User: An arginine on a helix of YhcF, a GntR-family transcriptional regulator from Bacillota, sits among several side chains of my 88-residue minibinder. How do the two proteins meet?

Target: MPWNFDNSIPIYLQIMNEIQRKIFSSELHPGDKLPSIRDLAKEANVNPNTMQKALQELEALGLIQTERTSGKFVTEEEAKILQLKESYIEDKLKPFLTEMKKLGLAKADVIDRITRCKEETT

Starting binder: NPPHISDEFLDALYDELAELWLRWDEVGGSLQSEEDKALWRQIKQYLEEFEDLFDQAEANSNSSQGLEYVEQIYEVRDKIYELFDELQ

Reply: All structures and binding effects here are computed, with no experimental measurements behind them. That arginine is target R38. It forms salt bridges with binder D7, D11 and E58, while binder L10, Y14 and F54 pack against it. Further along, the binder's first helix lies across target P48, N49, Q52 and K53.

User: Assess whether D11A+A18L damages binding to the target.

Reply: It does; predicted binding suffers greatly. Binder D11 bonded to target S36 and R38, and A18 nestled against target P48 and Q52. No reliable pose remains. Alanine cannot make those bonds and leucine may crowd a tight spot, but their effects cannot be separated.

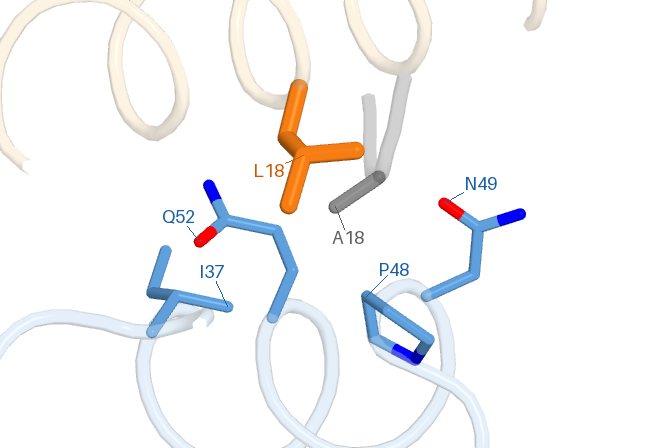
A18L, with the old side chain gray, the new one orange, and target I37, P48, N49 and Q52 blue. The close-ups each come from a single predicted structure, whose polar contacts are dashed; some don't hold up in repeat predictions, and the text doesn't count them.

User: Does E35A+L67F+E86Q reduce the binder's affinity?

Reply: No, predicted affinity seems steady. These positions in the second and third helices make no lasting target contact before or after. The starting sequence remains the working design.

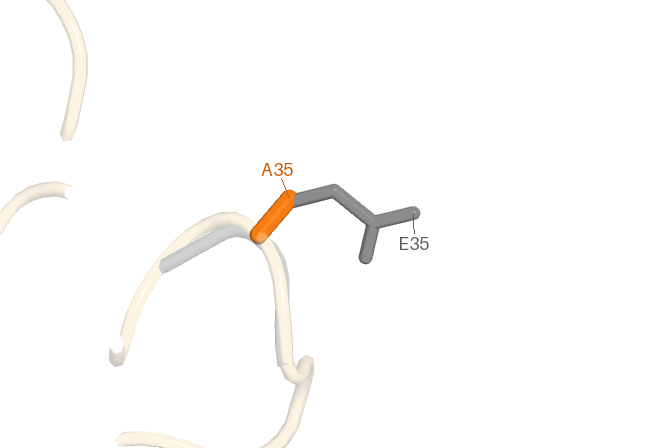
E35A, with the old binder laid onto the new pose and no target residue close enough to draw.

User: Could you check whether D15P+L22Y gives the target a stronger partner than the working design?

Reply: No, a much weaker one is predicted. Binder D15 only grazed target I37, while L22 rested on target Q52 and K53. The binder's placement becomes uncertain, perhaps because proline disrupts the first helix or tyrosine fits poorly.

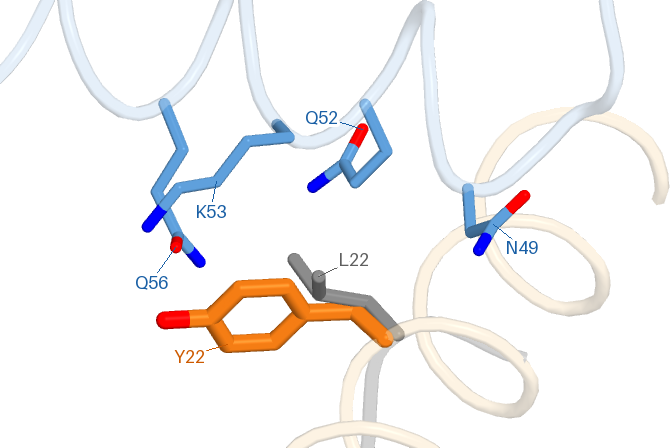
L22Y laid onto the earlier pose, beside target N49, Q52, K53 and Q56.

User: Assess whether D15W+F54W damages binding.

Reply: It does; modelled binding suffers badly, leaving no dependable pose. Binder F54 reached from the second helix to target R38. Tryptophan may be too bulky there, or at binder position 15 beside target I37.

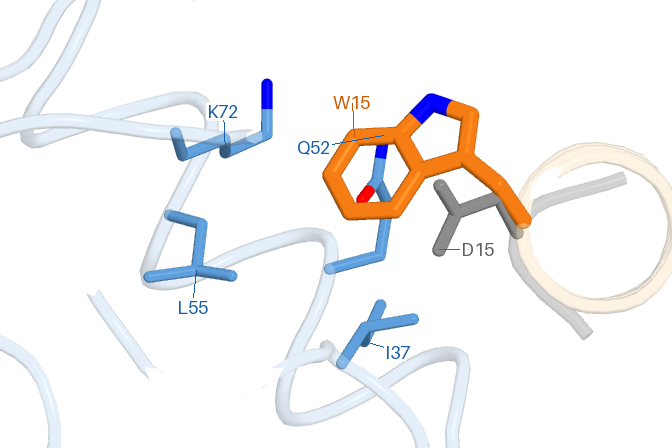
D15W with target I37, Q52, L55 and K72.

User: Does L10W+A18N reduce affinity?

Reply: Yes, predicted affinity seems to fall sharply. The old side chains packed against target R38, P48 and Q52, and the new ones cannot be placed reliably. Both are larger, and asparagine's polar amide may be costly to bury.

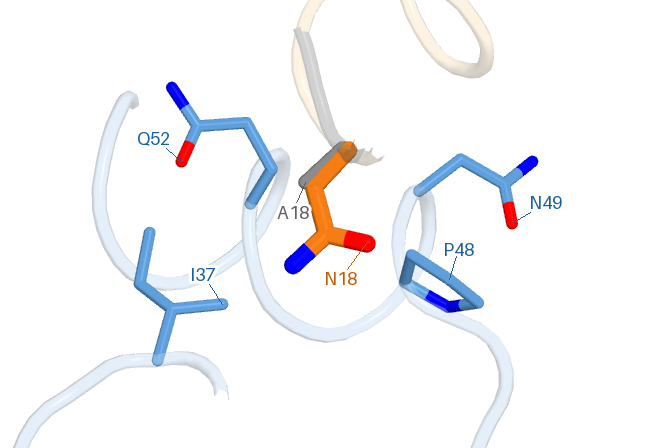
A18N laid onto the earlier pose, near target I37, P48, N49 and Q52.

User: Would L10Q+A18M+L22S make a stronger partner?

Reply: No, a far weaker one is expected, with no clear docking. Polar residues replace the leucines that covered target R38, Q52 and K53, probably sacrificing hydrophobic packing, while methionine may overfill the space by target P48.

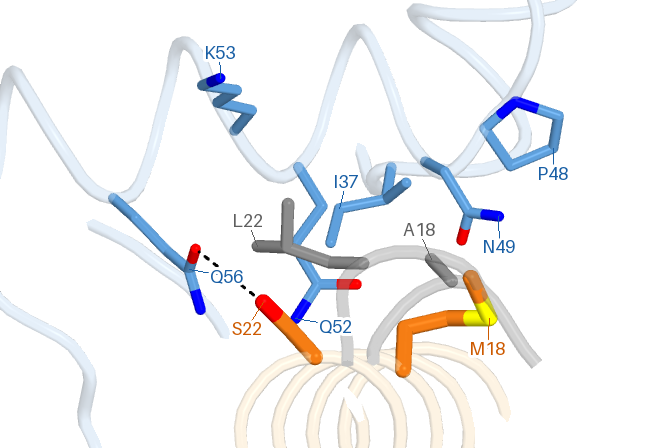
A18M and L22S with target I37, P48, N49, Q52, K53 and Q56.

User: Assess whether E19D+E58R harms binding.

Reply: It does; computed binding suffers severely, and the pose is unresolved. Binder E58 paired with target R38 and K42, which would likely repel an arginine. Aspartate may also fall short of the hydrogen bond that binder E19 made to target Q52.

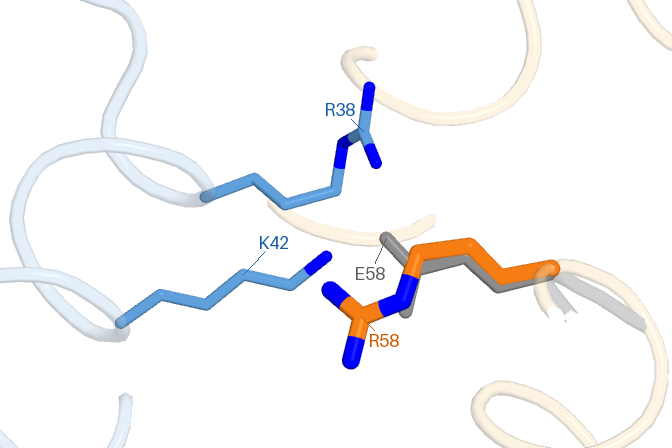
E58R laid onto the earlier pose, with target R38 and K42.

User: Does E19R+W21M lower affinity?

Reply: No, predicted affinity seems to increase greatly, and this becomes the working design. Binder R19 packs against target Q52 in place of the old hydrogen bond, and M21 keeps tryptophan's contacts with target P48 and N49. Binder D25 gains a hydrogen bond to target N49. Flexible methionine may let the first helix settle better, though neither change can take the credit alone.

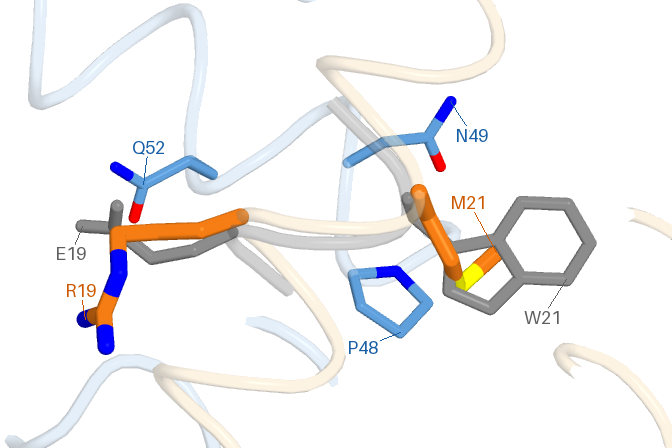
W21M and E19R with target P48, N49 and Q52.

User: Does N1H+L67F give the target a stronger partner than that design?

Reply: No, an equivalent one is predicted. Neither the binder's first residue nor this third-helix position holds on to the target in either version, and the changes are not kept.

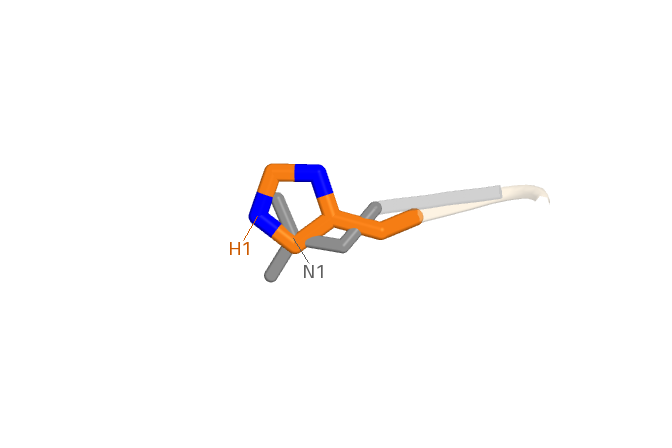
N1H, with the old binder laid onto the new pose and no target residue within drawing range.

User: Assess whether D11E+A18V damages binding.

Reply: It does; predicted binding suffers heavily, with no trustworthy pose. Glutamate keeps the charge, but its extra length may spoil the bonds to target S36 and R38. Branched valine suits helices less than alanine and may crowd target P48 and Q52.

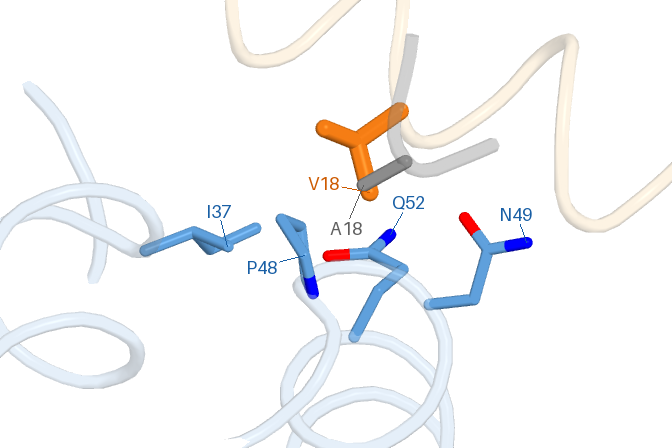
A18V with target I37, P48, N49 and Q52.

User: Does W24A+D52A reduce affinity?

Reply: No, computed affinity seems to increase, and both changes join the working design. Neither position steadily touches the target before or after, but binder E26 gains a hydrogen bond to target Q56. Alanine might stabilize the first and second helices; direct contacts do not explain the gain.

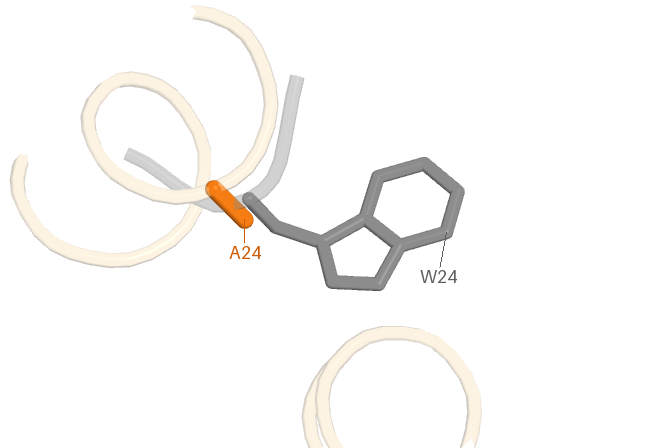
W24A, with no target residue near enough to show.

User: Could you check whether L10N+L22D makes a stronger partner?

Reply: No, a much weaker one is predicted, without a settled pose. The leucines offered nonpolar surface to target R38, Q52 and K53. Short polar replacements probably lose that packing, even though aspartate could in principle attract the lysine.

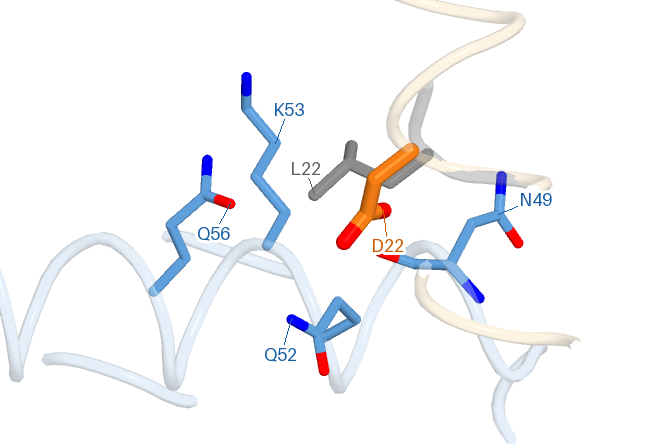
L22D laid onto the earlier pose, beside target N49, Q52, K53 and Q56.

User: Assess whether L10Y+F54Q impairs binding.

Reply: It does; modelled binding suffers greatly. Both old residues pressed against target R38, whereas Y10 has no steady contact and Q54 only brushes it. Binder D7 also loses its salt bridge to that arginine, and D11 its hydrogen bond to target S36. The nonpolar packing may therefore help position the polar bonds.

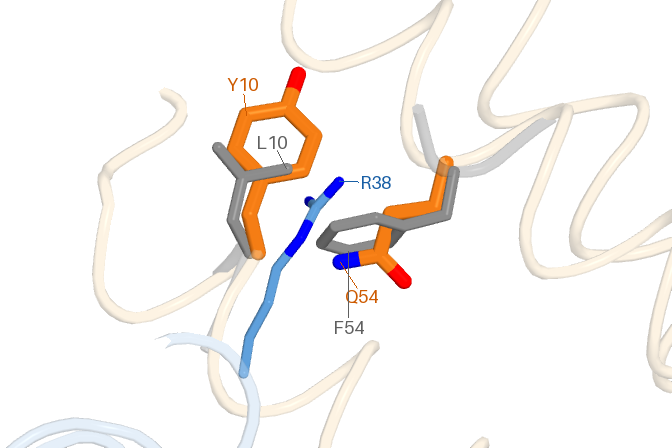
F54Q and L10Y around target R38, with the old binder laid onto the new pose.

User: Does A18V+M21V reduce affinity?

Reply: Yes, predicted affinity seems to drop steeply, and the docking becomes uncertain. Binder A18 and M21 together covered target P48, N49 and Q52. Valine may be too wide at the first position and too short at the second.

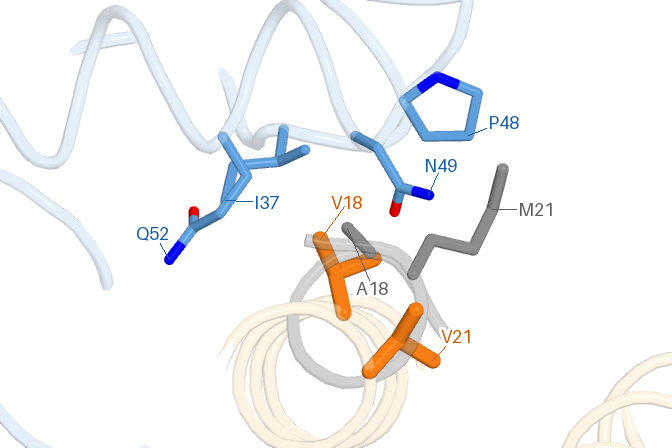
A18V and M21V with target I37, P48, N49 and Q52.

User: Would R19E+A24W give the target a stronger partner?

Reply: No, a weaker one is expected. Both changes restore starting residues. Binder E19 only skims target Q52, where arginine packed, and the bond from binder E26 to target Q56 disappears. Either reversal could be responsible, so R19 and A24 stay.

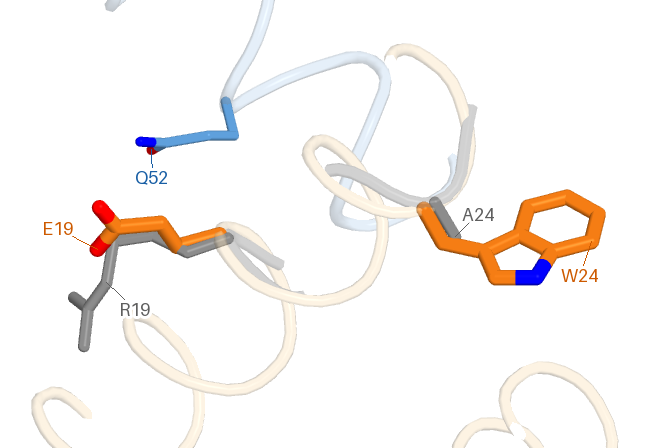
R19E and A24W with target Q52.

User: Assess whether D7H+Y14F damages binding.

Reply: It does; predicted binding suffers badly. Binder H7 hardly reaches target R38, losing aspartate's salt bridge, and binder E26 loses its bond to target Q56. Phenylalanine retains tyrosine's packing against target I37, R38, A41 and P48. That suggests the lost charge matters, although the missing hydroxyl could too.

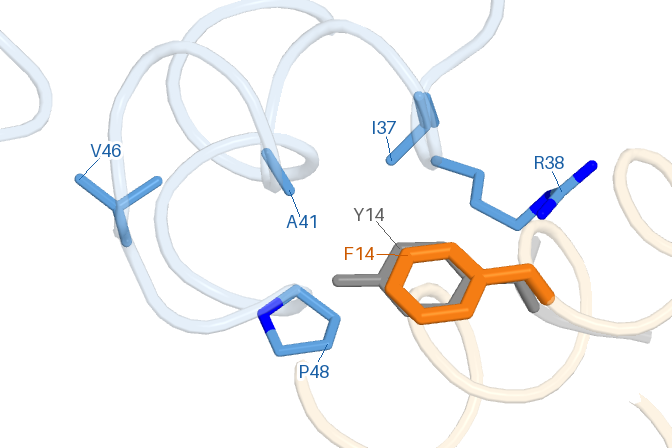
Y14F with target I37, R38, A41, V46 and P48.

User: Does D15S+S33D+E51L lower affinity?

Reply: No, modelled affinity seems to increase, and all three changes are carried forward. In the second helix, binder L51 packs against target P48, which glutamate scarcely touched. Binder S15 still grazes target I37 but no longer Q52, and binder loop position 33 stays out of steady contact. Leucine against a nonpolar proline ring is a plausible explanation, though it is not tested alone.

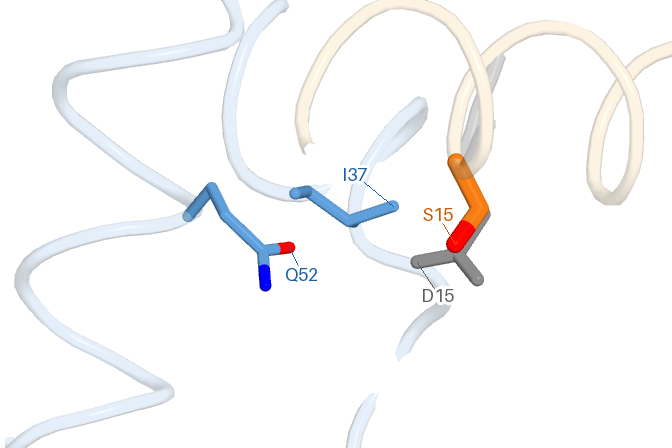
D15S with target I37 and Q52.

User: Could you check whether L10F+D11V+E58R makes a stronger partner?

Reply: No, a far weaker one is predicted, with no reliable placement. All three original residues contacted target R38. Valine removes one acid, arginine reverses another's charge near target R38 and K42, and phenylalanine may fit less well than leucine.

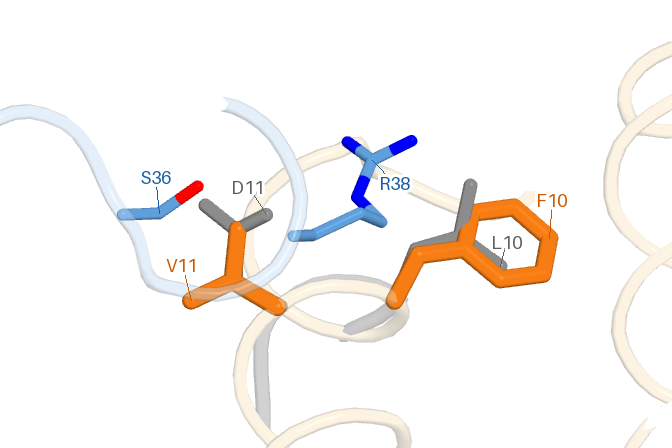
D11V and L10F laid onto the earlier pose, with target S36 and R38.

User: Which design is best overall?

Reply: The one carrying D15S+E19R+W21M+W24A+S33D+E51L+D52A. It is predicted to bind far better than the start, with a confidently modelled interface.

Its sequence: NPPHISDEFLDALYSELARLMLRADEVGGSLQDEEDKALWRQIKQYLEEFLALFDQAEANSNSSQGLEYVEQIYEVRDKIYELFDELQ

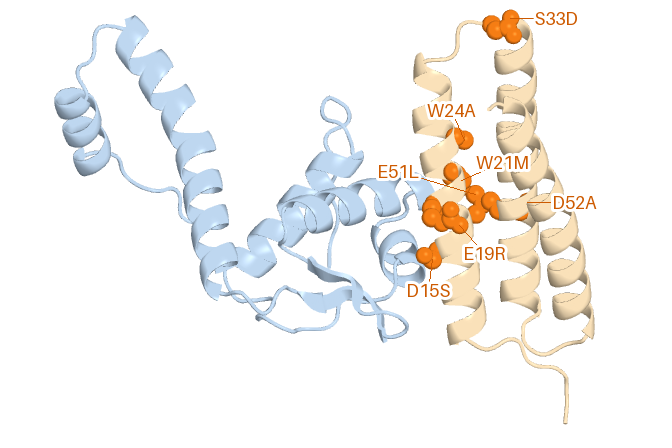
The whole final complex, with the target pale blue, the binder pale orange and side chains that differ from the start as orange spheres.

User: What does this target want from a binder?

Reply: The predictions favor surrounding target R38 with both acids and nonpolar surface. Binder D7, D11 and E58 supply the salt bridges, with D11 also bonding to target S36 and E58 to target K42. Binder L10 and F54 supply the packing, and the aromatic ring of Y14 spans from this patch to target P48.

Around target P48, they favor a small alanine at binder position 18, flexible methionine at 21 and hydrophobic leucine at 51. Binder D25 adds a hydrogen bond to target N49, and L22 covers target Q52 and K53. Binder R19, A24 and A52 belong to improved designs, though they are not among the final interface's main contacts.

The predictions disfavor removing or reversing the acids around target R38, enlarging binder A18, replacing L10 or L22 with polar or aromatic residues, and putting proline in the first helix. Since every design combines changes, each of these single-position preferences remains an inference.